# Designing a minibinder against arabinose-5-phosphate isomerase

An arginine on one of the target's helices sits among acidic, aromatic and aliphatic side chains of the starting binder. The target is an arabinose-5-phosphate isomerase from Alphaproteobacteria, possibly a single domain of it, and the binder has 66 residues. All structures here are models, and every effect on binding is a computed estimate that no experiment has checked.

Target sequence: MLIQKFLPTARRHLQSIDVSAALLQAARRLGEGCDMLLVCDAAGRLAGVLTKTDVVRQTGRCAGASCTAPIVQAMTRDVTIVTPDGWLQDVWDVMKTRGFKNIPVVDANRHPLGVLNARDVLQTLLQEVQEEENLLHDYVMNIGYR

Starting binder sequence: MSNLSEEEIDKIIKKTFKLYKSGKISDSQWDELIVVVLKLSNGEKLSKDEEKFLKKIIEEIEKHSQ

A model of the two together, with the target as the first chain:
């Protein structure tokens, strides 16, 4: 399956934040159930990602009860991304090899299109395998005899 | 031990997915299995709790394989 065909599912996980936003704002969104925030620059291009781990790491470096560090200081810049012309099975292989639960999808201009979540990717691939097995079984049963 | 082959991991995934679709595995159990599978595939060690969880899943698979 092309990632292009998976985009409606991936779009449901798209959560972005401007690189100029406060870290506390990002922390609140991550605390409310967002697994990964896509950090975007003023042109809407992906500059990095932010997870709960990134926030915890940054707050451990801050003094006092409030952290005023900018998102750009806390975010992960070295981001593995994919594009819509890639294959979903290759995404699953990367997820397994690298231990990634979420991978951003971007267009040719690095604008976010969605987030590939390991649960959704795996379930989609398993459903495809089951459908292929069902079609082969039906074909065998129908070509045999009257 | 967490020395499962890629083939054994794939079998566990497929069998657990069938149990999940039939309602015998909860959403939270399915989510935890995905975490465990990613750790195993990446070569990470499982925690004691994760090993107990995997053992319980394997027992559920065997229970319903009859």
């Amino acid at each position: 399956m092309l990632i292009q065909k998976f985009l409606p599912t991936a779009r449901r996980h798209l959560q972005s934040i401007d690189v100029s936003a406060a870290l506390l704002q990002a922390a609140r969104r991550l605390g409310e159930g967002c697994d990964m925030l896509l950090v975007c620059d003023a042109a809407g291009r992906l500059a990095g990602v932010l997870t709960k781990t990134d926030v915890v790491r940054q707050t451990g470096r801050c003094a006092g009860a409030s952290c005023t560090a900018p998102i750009v200081q806390a975010m992960t810049r070295d981001v593995t991304i994919v594009t819509p012309d890639g294959w979903l099975q290759d995404v699953w292989d990367v997820m397994k090899t690298r231990g990634f639960k979420n991978i951003p999808v971007v267009d040719a201009n690095r604008h976010p299109l969605g987030v590939l979540n390991a649960r959704d990717v795996l379930q989609t691939l398993l459903q495809e395998v089951q459908e292929e097995e069902n079609l082969l079984h039906d074909y065998v049963m129908n070509i045999g005899y009257r | 031990m967490s020395n499962l082959s890629e083939e054994e991991i794939d079998k566990i995934i497929k069998k657990t997915f069938k149990l999940y679709k039939s309602g015998k595995i909860s959403d939270s159990q399915w989510d935890e299995l995905i975490v465990v599978v990613l750790k195993l595939s990446n070569g990470e060690k499982l925690s004691k709790d994760e090993e107990k969880f995997l053992k319980k899943i394997i027992e559920e698979i065997e229970k319903h394989s009859q």

That arginine is Arg119, and the target's Leu122, Gln123, Leu126 and Gln127 follow it along the same helix. A second patch includes Trp92, Met95, Lys96 and the loop from Gly99 to Lys101. The binder's first helix meets the Arg119 helix, while its second spans both patches. Each trial mutates the binder and is compared with the baseline, the best design up to that point.

## Trial 1

Q: The binder's Tyr20, on the first helix, hydrogen-bonds to the target's Arg119. What does Tyr20Arg do?

A: Predicted affinity falls sharply, so the baseline stays. Arg20 bonds to the target's Gln123 instead, and the binder's Trp30 loses its own hydrogen bond to that glutamine, although Ile34 gains contact with the target's Leu122. Replacing a ring with a positive charge near Arg119 is probably unfavorable.

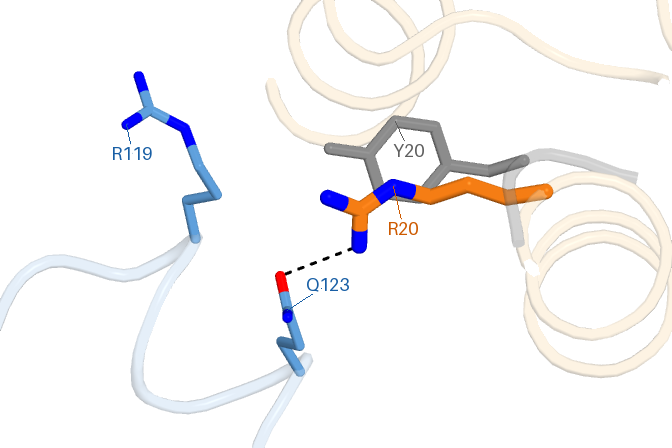
Tyr20Arg beside the target's Arg119 and Gln123, with the old side chain in gray, the new one in orange and target residues in blue. In every panel, a dashed line is a polar contact in that particular model; the text follows the consensus of the predictions, so the two can differ.

## Trial 2

Q: Leu38, on the binder's second helix, rests against the target's Trp92, Met95 and Lys96. How does Leu38Phe fare?

A: It is predicted to bind more weakly and is dropped. The ring keeps Trp92 and Met95, leaves Lys96, and reaches the target's Gly99, Phe100, Lys101 and Ala118. Meanwhile the binder's Asn42 loses Gly99. The broader contact may come at the price of crowding.

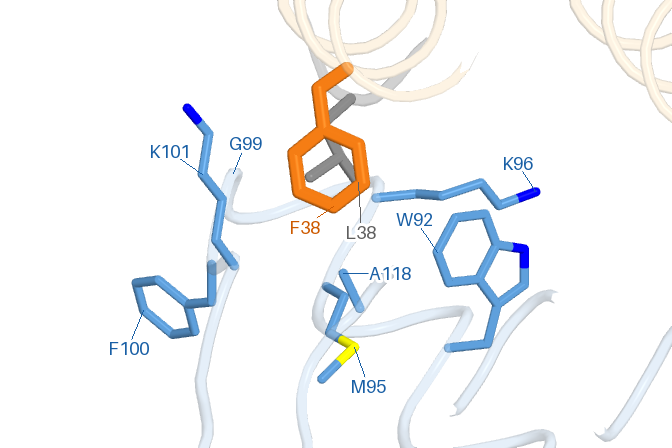
Leu38Phe among the target's Trp92, Met95, Lys96, Gly99, Phe100, Lys101 and Ala118.

## Trial 3

Q: On the second helix, Asp31 lies against the target's Arg119 and forms a salt bridge with it, while Ser41 contacts the target's Lys96. What follows from Asp31Leu + Ser41Gly?

A: The pair is expected to hurt badly and is discarded. Modeling gives no reliable placement of the binder, so new contacts cannot be read. Leucine cannot form a salt bridge and glycine tends to loosen helices, so either mutation, or both, could be responsible.

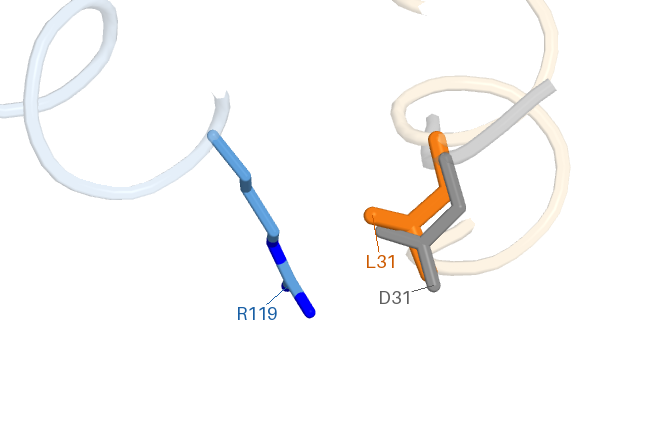
Asp31Leu with the target's Arg119.

## Trial 4

Q: Trp30, on the second helix, covers the target's Arg119, Leu122, Gln123 and Leu126 and hydrogen-bonds to Gln123. What is the effect of Trp30Glu?

A: Predicted affinity drops steeply, leaving the baseline unchanged. The binder's position becomes uncertain. Glutamate might seem a good partner for arginine, but it probably cannot replace a broad ring that shields the target's leucines from water.

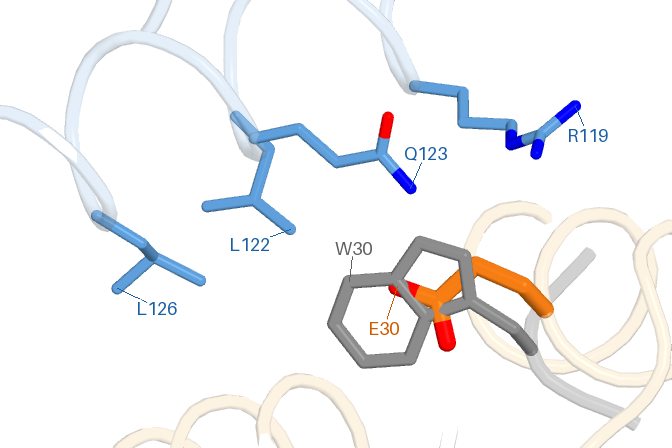
Trp30Glu with the target's Arg119, Leu122, Gln123 and Leu126.

## Trial 5

Q: Asp27, early in the second helix, also forms a salt bridge with the target's Arg119. What happens with Asp27Ala?

A: The mutant is predicted to bind more weakly, and Asp27 stays. Alanine only grazes Arg119, and the missing charge pair is the likely cost.

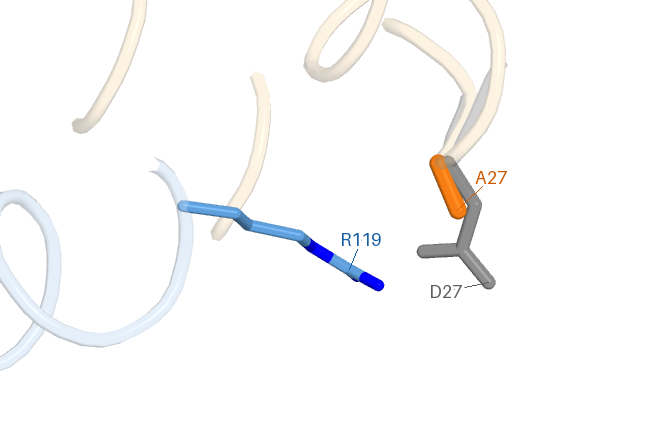
Asp27Ala next to the target's Arg119.

## Trial 6

Q: Lys14, on the first helix, makes faint contact with the target's Leu126. What does Lys14Arg do?

A: Predicted affinity is about the same, and the baseline keeps lysine. Arginine meets Leu126 just as lightly, as might be expected when one long, positive side chain replaces another at the rim.

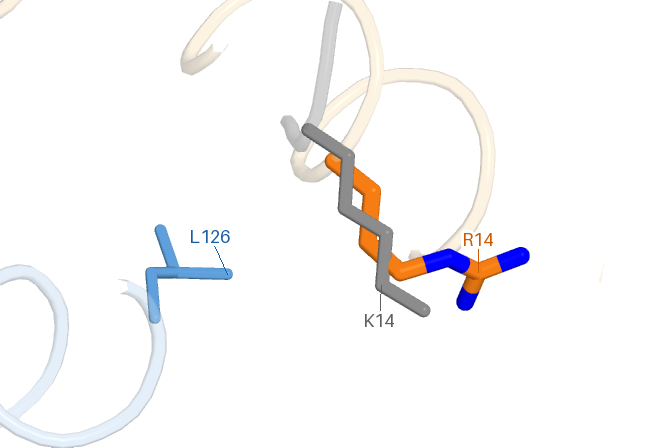
Lys14Arg near the target's Leu126.

## Trial 7

Q: Asn42, at the end of the second helix, sits against the target's Gly99. How does Asn42Ser fare?

A: This design is predicted to bind more tightly and becomes the baseline. The backbone of Ser42 hydrogen-bonds to the backbone of the target's Lys96, while the binder's Leu38 loses contact with that lysine. The smaller side chain may let the main chains approach each other.

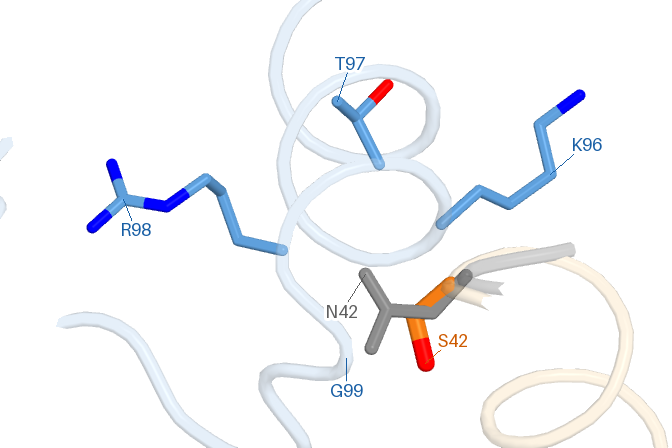
Asn42Ser beside the target's Lys96, Thr97, Arg98 and Gly99.

## Trial 8

Q: Tyr20 has its hydrogen bond to the target's Arg119. What comes of Tyr20Phe, which removes the hydroxyl?

A: Predicted affinity rises, and Phe20 joins Ser42 in the baseline. The ring only brushes the target's Arg119 and Gln123, so the contacts do not explain the gain. The hydrogen bond appears dispensable, perhaps because it does not repay the cost of taking the hydroxyl out of water.

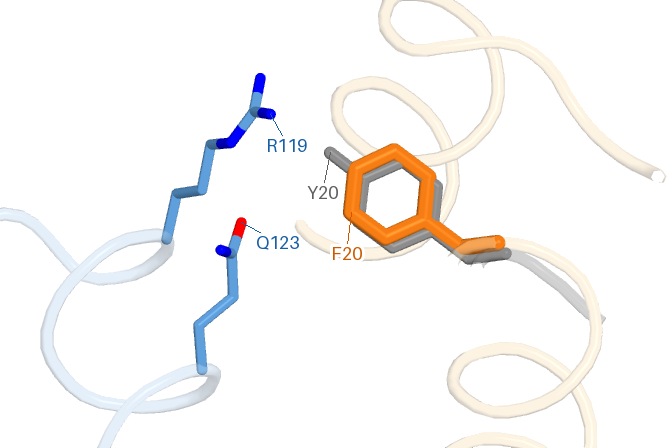
Tyr20Phe with the target's Arg119 and Gln123.

## Trial 9

Q: Lys21, on the first helix, has no lasting contact with the target, while Ile34, on the second, leans on the target's Arg119. What about Lys21Arg + Ile34Val?

A: Predicted binding hardly changes, and neither mutation is kept. Arg21 skims the target's Gln127, and Val34 contacts Ala118 as well as Arg119. Both conservative swaps may be tolerated, though opposing effects could also cancel.

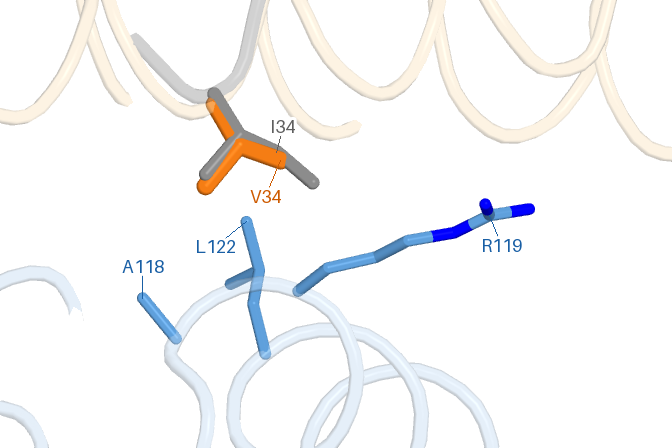
Ile34Val with the target's Ala118, Arg119 and Leu122.

## Trial 10

Q: The binder's Phe20 lightly touches the target's Arg119 and Gln123. What does Phe20Leu do?

A: It is expected to hurt, so phenylalanine remains. Leucine keeps no persistent contact with the target. Alongside the tyrosine and arginine results, this suggests that the position suits an aromatic ring and that being nonpolar is not enough.

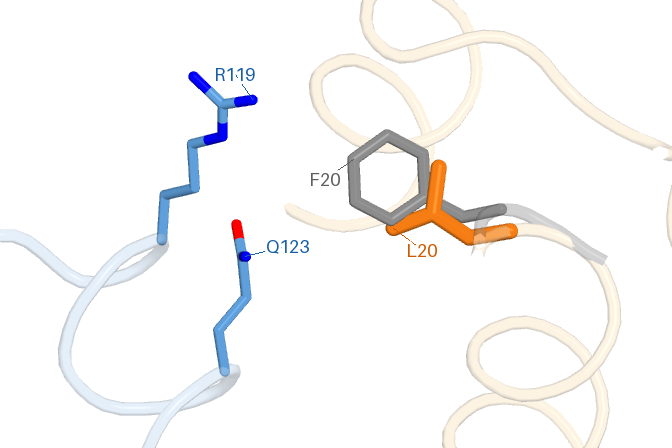
Phe20Leu near the target's Arg119 and Gln123.

## Trial 11

Q: Gln29, on the second helix, makes no regular contact with the target. What is the effect of Gln29Glu?

A: Predicted affinity holds roughly level, and the mutation is not adopted. Glu29 also stays clear of the target, so its charge presumably finds no partner there.

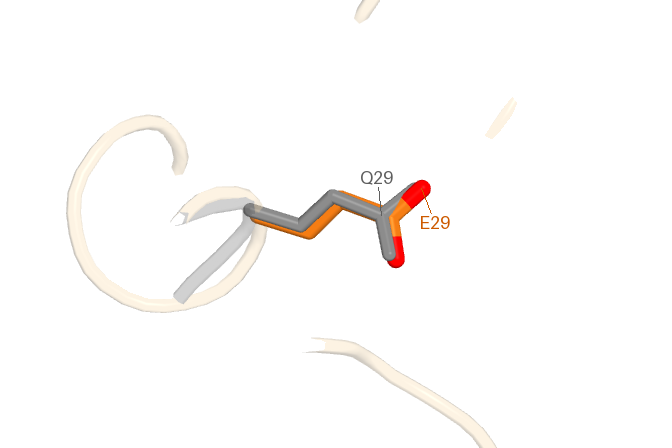
Gln29Glu, with no target residue close enough to draw.

## Trial 12

Q: The binder's Asp27 pairs with the charge of the target's Arg119. What happens with Asp27Leu?

A: The design is predicted to bind far more weakly and is set aside. Leucine lies against Arg119 without a salt bridge, and the binder's Glu6 loses its salt bridge to the target's Lys96. Nonpolar bulk beside the arginine's charge may explain why this costs more than alanine did.

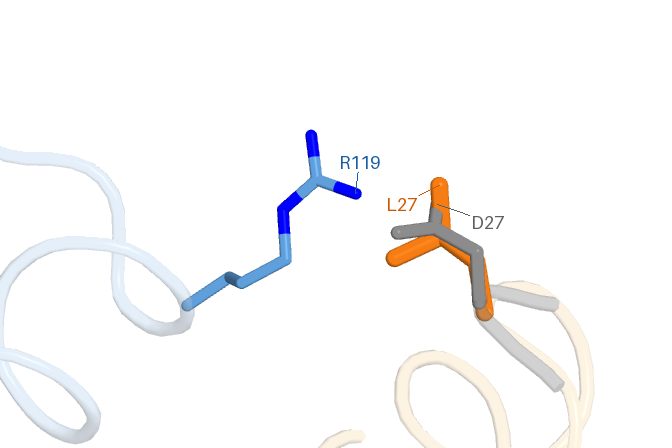
Asp27Leu against the target's Arg119.

## Trial 13

Q: Asp27Glu lengthens that same partner of the target's Arg119 while keeping its charge. How does it fare?

A: Predicted affinity falls, and the baseline retains aspartate. Glu27 makes only glancing contact with Arg119, with no salt bridge. Together, the substitutions here suggest that both the charge and the short reach of aspartate matter.

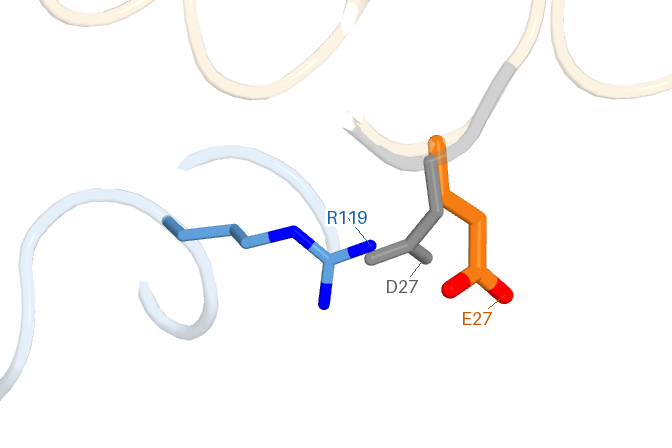
Asp27Glu beside the target's Arg119.

## Trial 14

Q: Neither Lys21, on the first helix, nor Glu44, in a binder loop, stays in contact with the target. What follows from Lys21Gln + Glu44Gln?

A: The pair is expected to help, and both mutations enter the baseline. Gln21 hydrogen-bonds to the target's Gln130, which the binder's Phe17 now also contacts, and Gln44 brushes the target's Gly99. Extending the interface to Gln130 is a plausible reason, but neither mutation is tested alone.

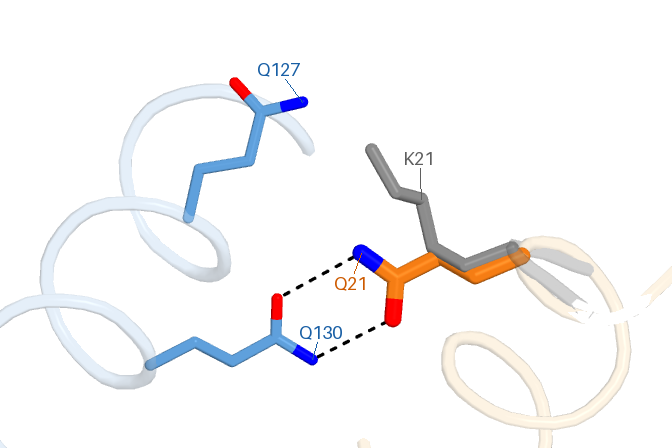
Lys21Gln with the target's Gln127 and Gln130.

## Trial 15

Q: Lys11, on the first helix, has no consistent partner on the target. What does Lys11Ala do?

A: Predicted binding is essentially unchanged, so Lys11 stays. Alanine finds no partner either, suggesting that this position contributes little to the interface.

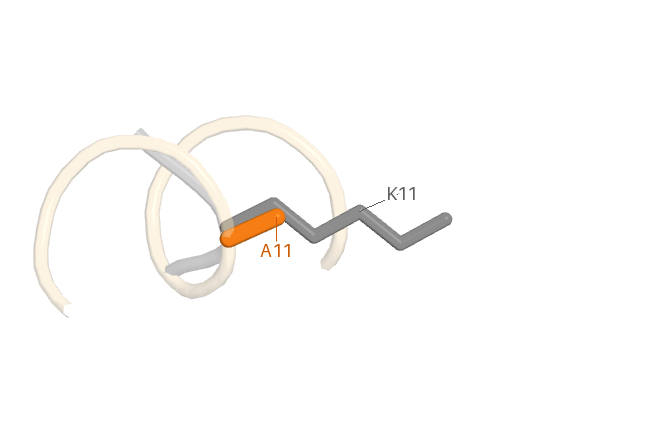
Lys11Ala, with no target residue near enough to show.

## Trial 16

Q: Phe20 grazes the target's Arg119 and Gln123, and Asp31 rests against Arg119 in a salt bridge. What comes of Phe20Ala + Asp31His?

A: Predicted affinity falls a long way, and the pair is dropped. Ala20 has no lasting target contact, while His31 still lies against Arg119 but trades the salt bridge for a hydrogen bond. The binder's Phe17 and Val37 also lose the target's Gln130 and Trp92, respectively. Removing the ring and removing the charge could each contribute.

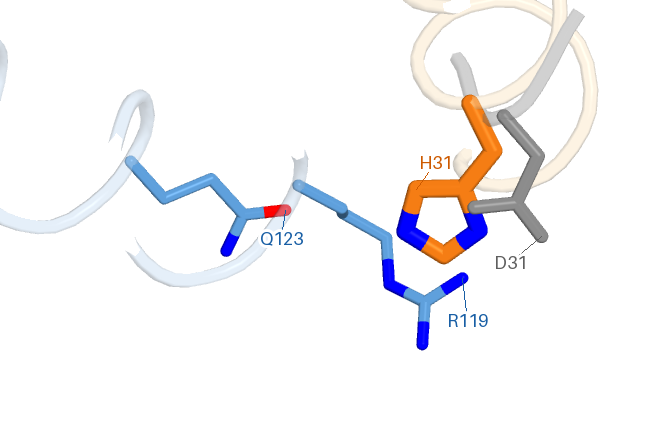
Asp31His with the target's Arg119 and Gln123.

## The resulting design

The best design overall comes from trial 14 and carries Tyr20Phe + Lys21Gln + Asn42Ser + Glu44Gln. It is predicted to bind much more tightly than the starting binder, and its interface is modeled with confidence.

Final binder sequence: MSNLSEEEIDKIIKKTFKLFQSGKISDSQWDELIVVVLKLSSGQKLSKDEEKFLKKIIEEIEKHSQ

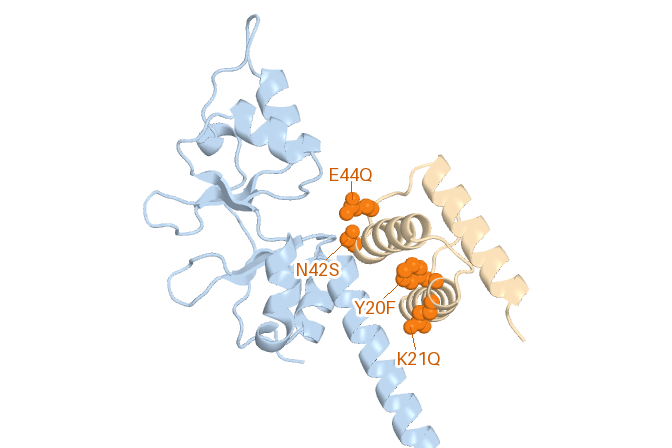
The final complex, with the target in pale blue, the binder in pale orange and the side chains that differ from the start as orange spheres.

## What this target wants from a binder

Around the target's Arg119, the predictions favor aspartate at binder position 27 and probably at 31, although Asp31 is only changed alongside other mutations. They favor keeping Trp30, which with Ile13, Phe17 and Ile34 forms a nonpolar cover over the target's Leu122 and Leu126. Ile13 and Phe17 are never mutated, so their roles rest on modeled contacts. Position 20 does best with phenylalanine.

At the other patch, Val37 and Leu38 meet the target's Trp92, and Ser41 contacts Lys96. The predictions prefer leucine to phenylalanine at 38, and serine to asparagine at 42, where the backbones form a hydrogen bond. At the edges, they favor glutamines at 21 and 44 as a pair, with Gln21 reaching the target's Gln130.

The predictions argue against removing or lengthening the acid at 27, replacing Trp30 with an acid, or putting arginine or leucine at 20. The swaps tried at 11, 14 and 29 make little predicted difference.